# Fitting a minibinder to Brucella glutaredoxin

How can a small protein cover a surface that mixes hydrocarbon, hydroxyl groups, charges and exposed backbone? This site on glutaredoxin from Brucella, built mostly of loops and helices, presents them all. Burying nonpolar atoms generally pays, but a polar group that gives up water needs a new partner.

The target sequence is: MTHTSTPHILIYTTPTCPDCHALKRWLSEQGLSYEERDLSEPEIAEEAKARTGVRVAPITIVGSEIFYGTFVRQKPGLLKALGLNDGL

The starting binder, 77 residues long, is: SLHFTWWYFPHEGGNDVAFFVIIRGRLHTIVVRAKSERQAERMGEAAQRVVRRMDRQGESSARRVIRRIRRAVARIQ

Predicted structure:
Amino acid sequence: MTHTSTPHILIYTTPTCPDCHALKRWLSEQGLSYEERDLSEPEIAEEAKARTGVRVAPITIVGSEIFYGTFVRQKPGLLKALGLNDGL
Amino acid sequence: SLHFTWWYFPHEGGNDVAFFVIIRGRLHTIVVRAKSERQAERMGEAAQRVVRRMDRQGESSARRVIRRIRRAVARIQ
Repeated sequence: MTHTSTPHILIYTTPTCPDCHALKRWLSEQGLSYEERDLSEPEIAEEAKARTGVRVAPITIVGSEIFYGTFVRQKPGLLKALGLNDGL
Repeated sequence: SLHFTWWYFPHEGGNDVAFFVIIRGRLHTIVVRAKSERQAERMGEAAQRVVRRMDRQGESSARRVIRRIRRAVARIQ
């Protein structure tokens, strides 16, 4: 599942975001730790916009790779970035 | 002062935009349907203008701020 180190995972979420729950549940099921920042806070929102260029939530950052949009759309890229395989 | 942001959420049940405003330390959330990211962006910008104006005027009533956001956003839908 992992090599010598796991890349840092940062997620930007809000309390009202359905896909944010799915994302967090999936990360926990993989045994992965993550830092969470709340996009409903304006300073966090400006940080996220400046860093990513988007206003679409949720956002996942794995190392230097940025993923956003629905959890279903993010998942293939996340598997690849995290060195996980969904039976491939 | 008023603190404001907005975010677009595409999902299986529809496309939503949420507006987050903090008034006297309390978070208030408004969620509306958006047809697209472009429409959500127009809504967010309109809501931002309203909040900025009301903040300059010293407004602190959550009811008035939320009503004005909803009114501005409804004109775009």

All structures and effects of substitutions here are inferred from computed predictions, and none is measured. Each variant is built on and ranked against the template, meaning the best design so far. At the start, the binder's first strand pairs with the backbone of target Arg55 and Ala57, while its second and third strands reach target Ser40.

## The first strand and target Arg55

Binder Trp6 lies against target Arg55 and hydrogen-bonds to it through its own backbone. Is the variant with glutamate in place of Trp6 predicted to be the better binder? No, it is predicted to be worse. Glu6 keeps the backbone bond but loses the packing, and no salt bridge appears. An opposite charge seems a poor exchange for a broad ring beside this arginine.

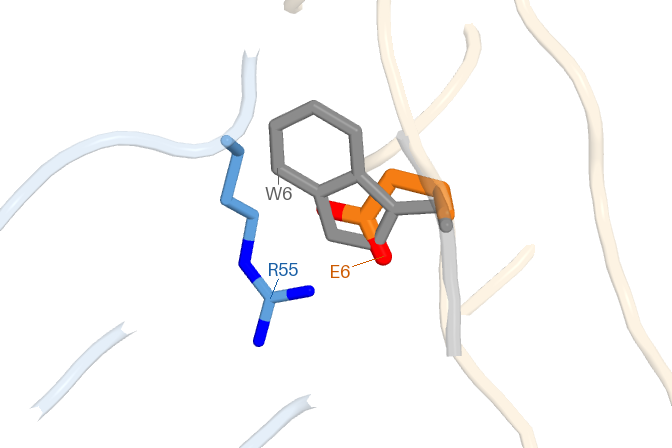
Glutamate (orange) in place of binder Trp6 (gray), with target Arg55 (blue). Each close-up shows one of several predicted models, with close polar atoms joined by dashes; some don't hold up in repeat predictions, and the text doesn't count them.

Is phenylalanine in place of Trp6, the binder's ring against target Arg55, likely to harm binding? Yes, it is likely harmful. Phe6 retains both packing and backbone bond, but binder Thr5 loses its hydrogen bond to the arginine. The larger, more electron-rich indole may hold a positively charged side chain better.

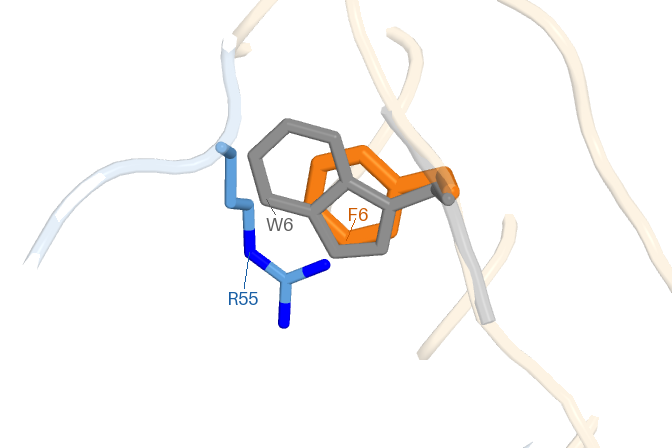
Phenylalanine in place of binder Trp6, with target Arg55.

## The second strand and the ends of the first

Binder His3 rests on target Pro42, and binder Phe20 spans target Thr14 and Ser40. What, is the predicted effect on binding of methionine in place of His3 with threonine in place of Phe20? Negative, and strongly so. Met3 still meets Pro42, but Thr20 reaches only Ser40. Binder Phe9 trades target Thr14 for Pro18, and binder Thr5 loses its hold on target Ser40 and Arg55. Uncovering Thr14 is a plausible cost, though the two substitutions cannot be separated.

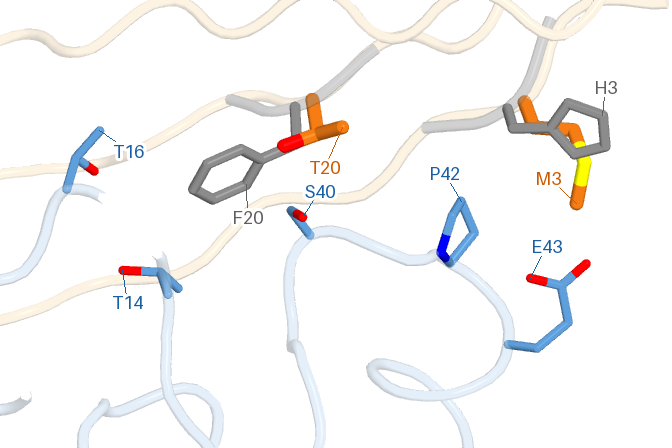
Methionine and threonine in place of binder His3 and Phe20, with target Thr14, Ser40 and Pro42.

Alongside Phe20, binder Ile22 only grazes target Pro42. Could you tell me whether leucine in place of Phe20 with valine in place of Ile22 improves affinity? No, predicted affinity drops sharply. Leu20 keeps target Ser40 but loses Thr14, Val22 makes no lasting contact, and binder Trp7 loses its hydrogen bond to the backbone of target Leu39. Shrinking two neighbors may leave this face of the sheet underfilled.

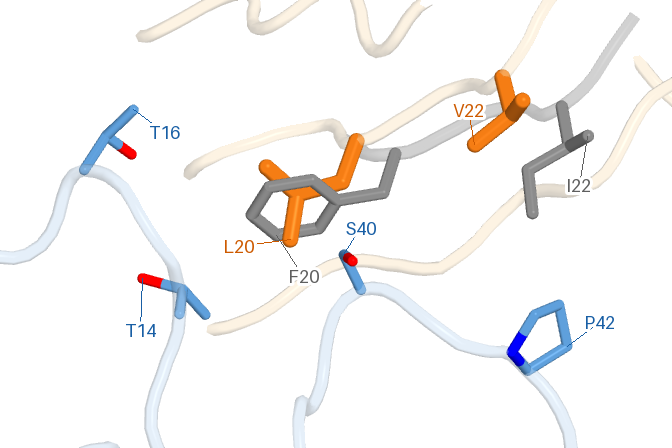
Leucine and valine in place of binder Phe20 and Ile22, with target Thr14, Ser40 and Pro42.

Binder Pro10 nestles against target Val56 and Thr70. Is the variant with alanine in place of Pro10 predicted to bind better? No, it is predicted to bind worse. Ala10 merely brushes target Asp19 and Thr70, and the binder shifts. Its Glu12 reaches Thr70, while its Trp7 moves toward target Thr14 and Ser40, giving up Ala45 and the Leu39 bond. Proline's rigid ring probably helps seat the strand.

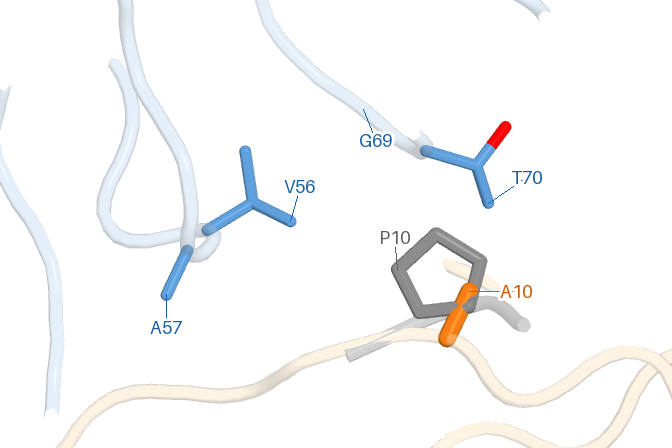
Alanine in place of binder Pro10, with target Val56, Ala57, Gly69 and Thr70.

Binder Phe20 still bridges target Thr14 and Ser40 in the template. Is leucine in place of Phe20, on its own, likely to harm binding? Yes, it is likely harmful. Leu20 again misses Thr14, binder Trp7 loses its bond to target Leu39, and binder Thr5 leaves Ser40. Leucine apparently lacks the ring's reach. The penalty is milder than with Val22 included, suggesting that shortening binder Ile22 adds a cost in that pair.

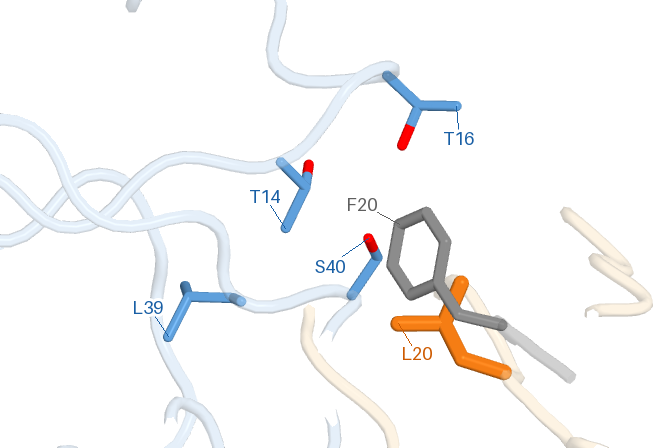
Leucine in place of binder Phe20, with target Thr14, Thr16, Leu39 and Ser40.

## The target loops around Val56 and Thr14

Glu37, in the binder's first helix, makes glancing contact with target Val56. What, is the expected effect on binding of isoleucine in place of Glu37? Neutral, so the template keeps glutamate. Ile37 comes into no fuller contact with the valine. The position seems too peripheral for a hydrophobic side chain to bury much surface.

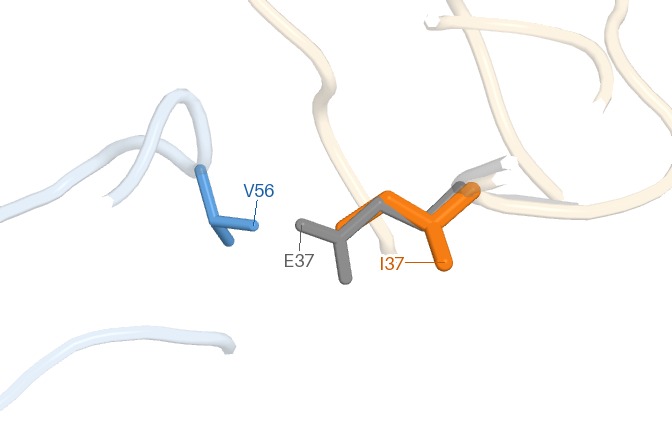
Isoleucine in place of binder Glu37, with target Val56.

Would you tell me whether threonine in place of binder Trp6, which covers target Arg55, improves affinity? No, predicted affinity falls a long way. Thr6 preserves only the backbone bond. Binder Thr5 also parts from target Ser40, and binder Trp7 loses its bond to target Leu39. Threonine generally suits strands, but it appears too short to replace the indole's surface.

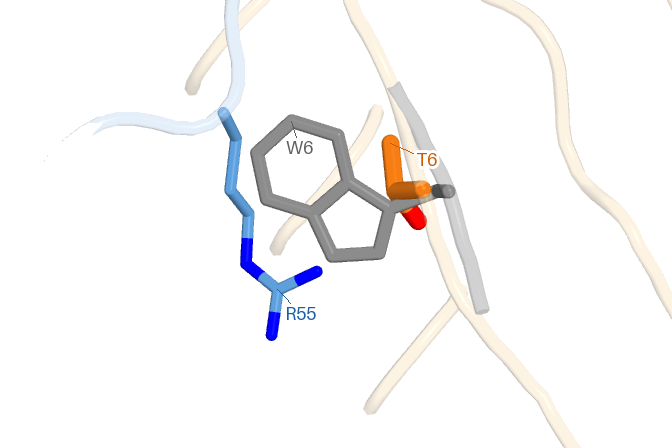
Threonine in place of binder Trp6, with target Arg55.

Tyrosine in place of binder Phe20 adds a hydroxyl to the ring facing target Thr14 and Ser40. Is this variant predicted to be the better binder? No, it is predicted to be comparable, and the template stands. Tyr20 keeps both contacts and hydrogen-bonds to target Thr14 and Thr16, while binder Leu27 slips off Ser40. The new bonds may only repay the cost of taking those hydroxyls out of water.

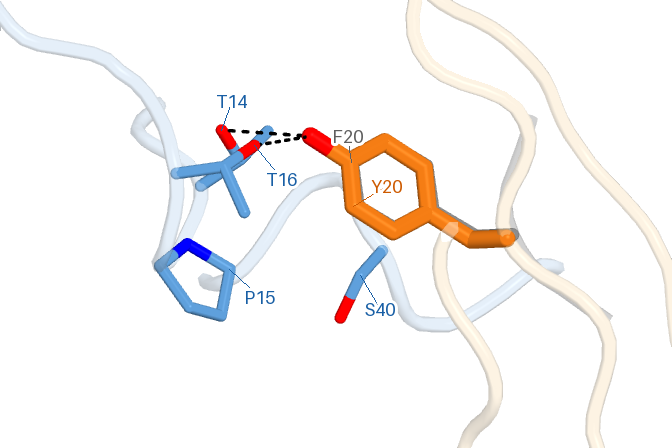
Tyrosine in place of binder Phe20, with target Thr14, Pro15, Thr16 and Ser40.

Glutamine in place of binder Trp6 exchanges the ring on target Arg55 for a flexible amide. Is it likely to harm binding? Yes, it is likely very harmful. Gln6 keeps both the backbone bond and contact with the arginine, although binder Leu27 leaves target Ser40. These contacts do not explain so large a drop. Taken together, the substitutions here suggest that tryptophan's broad, rigid surface matters.

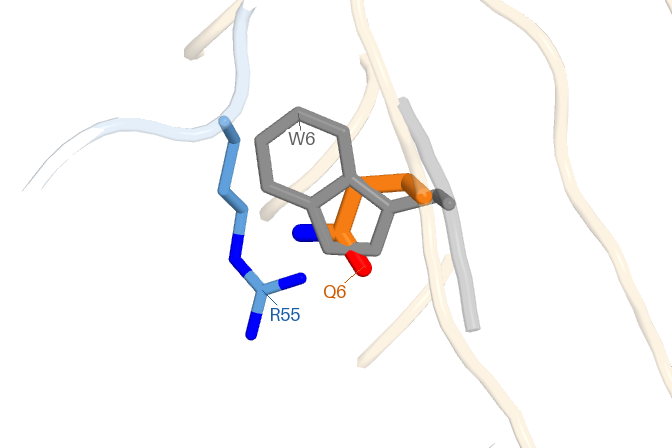
Glutamine in place of binder Trp6, with target Arg55.

Binder Tyr8 pairs backbone to backbone with target Arg55 and Ala57, while binder Phe19 has no persistent contact with the target. What, is the predicted effect on binding of isoleucine in place of Tyr8 with leucine in place of Phe19? Positive, and both enter the template. Ile8 keeps the pairing and adds contact with target Val56, though binder Leu27 loosens from target Ser40. A strand-favoring, branched side chain against valine is a plausible benefit, but Leu19 could contribute indirectly, and neither is tested alone.

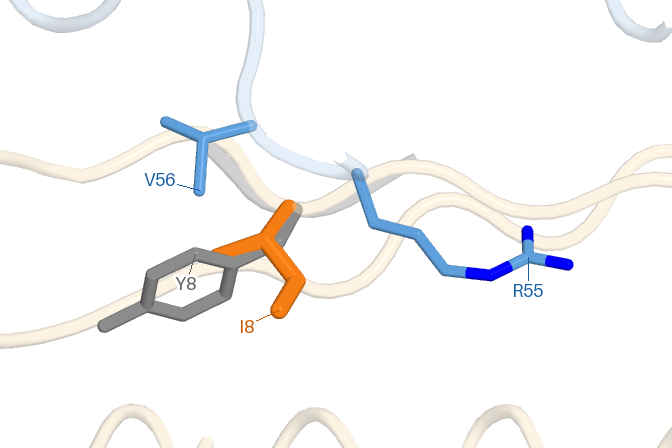
Isoleucine in place of binder Tyr8, with target Arg55 and Val56.

## The target's Ala45 helix and Cys17 loop

In this template, binder Thr5 leans on target Ala45, and binder Phe20 on target Thr14 and Ser40. Could you say whether glutamate in place of Thr5 with leucine in place of Phe20 improves affinity? No, predicted affinity drops steeply. Glu5 keeps Ala45 and forms salt bridges with target Lys49 and Arg55, but sits near the like charge of target Glu46. Leu20 loses Thr14, and binder Trp7 loses its bond to target Leu39. Repulsion may compound the leucine penalty seen on the earlier template, but glutamate's share is unknown.

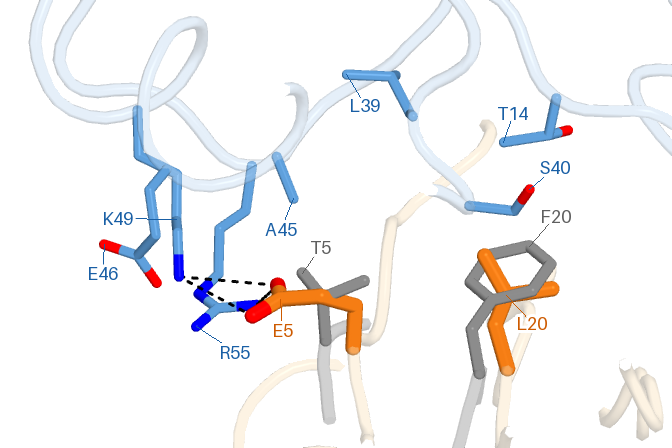
Glutamate and leucine in place of binder Thr5 and Phe20, with target Thr14, Ser40, Ala45, Glu46, Lys49 and Arg55.

Binder Phe9 sits among target Thr14, Cys17 and Ala57. Is the variant with aspartate in place of Phe9 predicted to bind better? Yes, it is predicted to be better, and it becomes the template. Asp9 stays against Cys17 and hydrogen-bonds to target Thr14 and Thr16. Binder Trp7, Phe20 and Val31 gain contacts with target Thr14, Pro15 and Thr16, respectively. A smaller, polar group probably satisfies the loop's hydroxyls and lets the sheet settle closer.

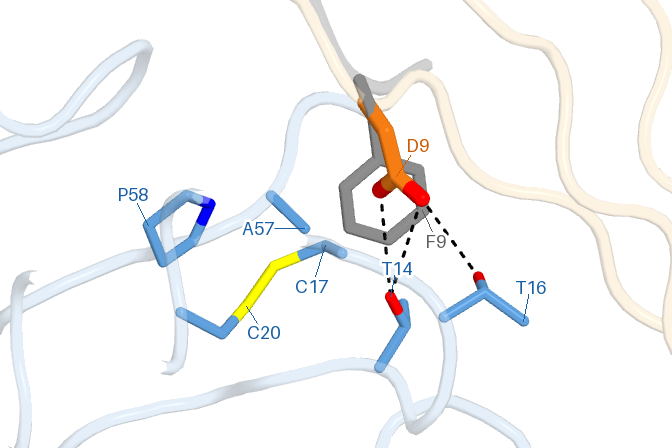
Aspartate in place of binder Phe9, with target Thr14, Thr16, Cys17 and Ala57.

Binder Asp9 now bonds to both target threonines and touches Cys17. Is glutamine in place of Asp9 likely to harm binding? No, it is likely beneficial, and it is carried forward. Gln9 preserves those interactions, lies against target Thr16 and adds a hydrogen bond to that residue's backbone. A negative charge thus appears unnecessary. The longer side chain, whose amide can both donate and accept hydrogen bonds, seems to match the loop better.

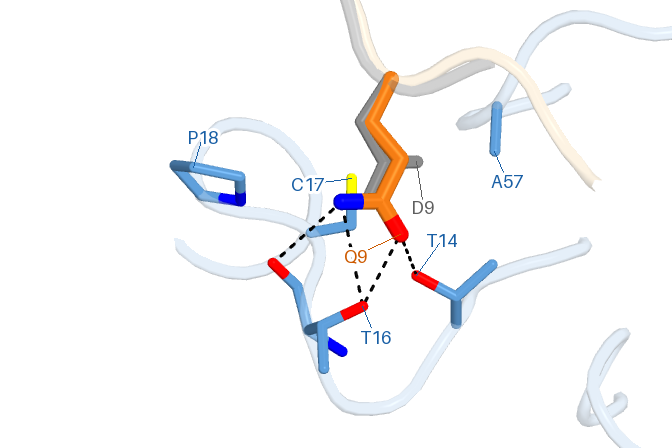
Glutamine in place of binder Asp9, with target Thr14, Thr16 and Cys17.

## Around target Leu39 and Ser40

Leu27, on the binder's third strand, now only skims target Ser40. What, is the computed effect on binding of arginine in place of Leu27? Neutral, and leucine stays. Arg27 meets Ser40, hydrogen-bonds to it and forms a salt bridge with target Asp38. Competition from water and the cost of ordering a flexible side chain may cancel these gains.

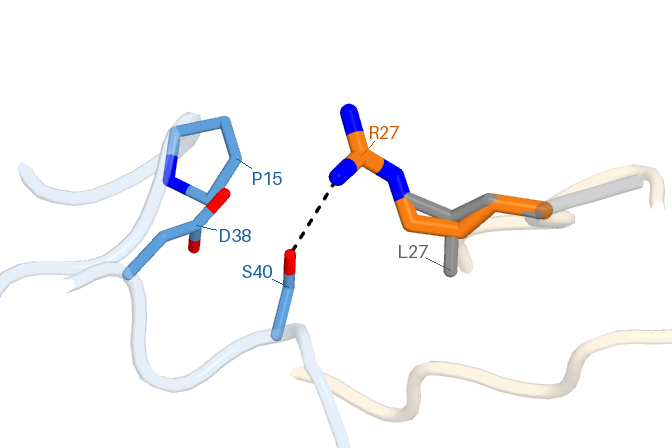
Arginine in place of binder Leu27, with target Pro15, Asp38 and Ser40.

Binder Phe20 currently covers target Thr14, Pro15 and Ser40. Would you tell me whether tryptophan in place of Phe20 improves affinity? No, predicted affinity drops. Trp20 reaches the same residues, but binder Trp7 loses contact with Thr14. The larger ring may crowd its neighbor without finding a new partner.

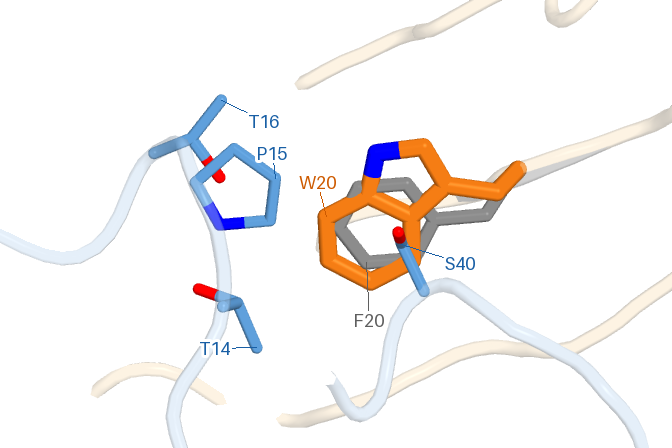
Tryptophan in place of binder Phe20, with target Thr14, Pro15, Thr16 and Ser40.

Binder Trp7 fills a pocket lined by target Thr14, Leu39, Ala45, Ala48, Lys49, Val54, Arg55, Val56 and Ile59, and bonds to the Leu39 backbone. Binder Phe20 covers target Thr14, Pro15 and Ser40 nearby. Is the variant with asparagine in place of Trp7 and histidine in place of Phe20 predicted to bind better? No, it is predicted to bind worse. Asn7 hardly reaches the target, and His20 loses Pro15. Binder Thr5 gains target Pro42, but binder Trp6 and Gln9 lose their hydrogen bonds to target Arg55 and Thr16, respectively. The emptied pocket is a likely cause, although histidine may share the responsibility.

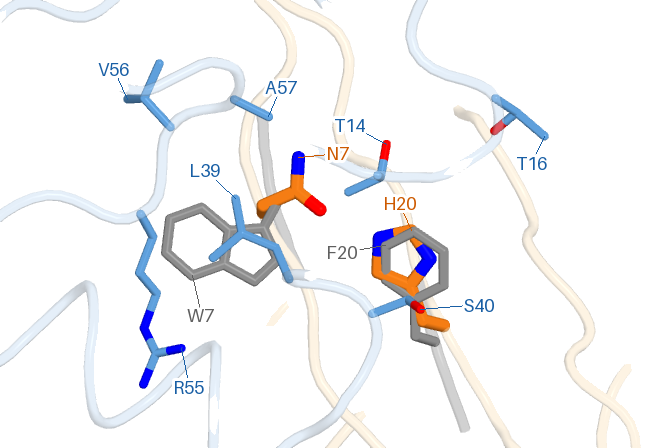
Asparagine and histidine in place of binder Trp7 and Phe20, with target Thr14, Leu39, Ser40, Arg55 and Ala57.

Is asparagine in place of binder Leu27, with its faint contact at target Ser40, likely to harm binding? Yes, it is likely very harmful. Asn27 has no stable contact with the target, and the whole binder repositions. Its Thr5 and Trp7 both leave target Ala45. Thr5 picks up target Pro42 and Arg55, while Trp7 meets Ser40 and loses its bond to target Leu39. The faint original contact cannot explain this. Perhaps leucine and arginine both support the strand better than asparagine does.

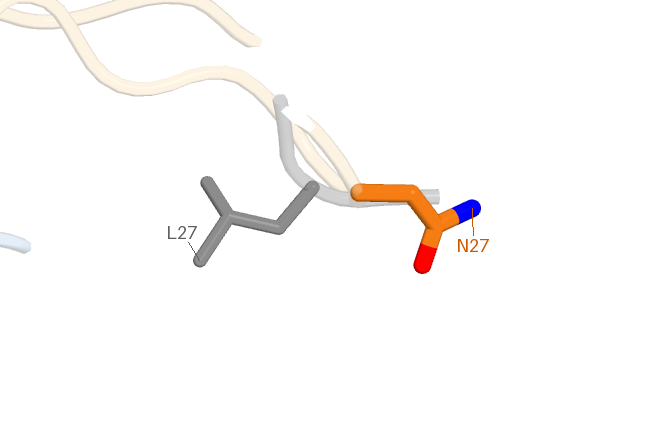
Asparagine in place of binder Leu27, with the old binder laid onto the new pose.

## The whole interface

The best design overall carries isoleucine in place of Tyr8, glutamine in place of Phe9 and leucine in place of Phe19. It is predicted to bind far better than the start, and its interface is modelled with confidence.

Its sequence is: SLHFTWWIQPHEGGNDVALFVIIRGRLHTIVVRAKSERQAERMGEAAQRVVRRMDRQGESSARRVIRRIRRAVARIQ

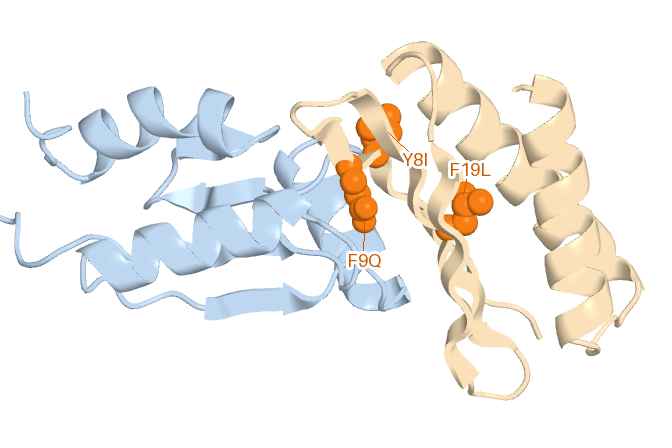
The final complex, with the target pale blue, the binder pale orange and side chains that differ from the start as orange spheres.

The predictions favor a binder whose first strand pairs with target Arg55 and Ala57 and carries most of the interface. Along it, they favor Trp6 against the target's arginine, Trp7 in the pocket beside target Leu39, and Pro10 against target Val56 and Thr70. Binder position 9 does best with a polar partner for target Thr14 and Thr16, with glutamine ahead of aspartate. Ile8 is favored in company with Leu19, and the evidence for Trp7 likewise comes from its contacts and a paired substitution. On the second strand, binder position 20 calls for a six-membered aromatic ring, phenylalanine or tyrosine, across target Thr14 and Ser40.

The predictions argue against smaller side chains at binder position 6, alanine at 10, leucine or tryptophan at 20, asparagine at 27 and probably valine at 22. They also give no reason to add salt bridges for their own sake, since neither variant that gains them improves on its template. They favor polar groups where these fit the target's threonine loop and leave the surrounding packing intact.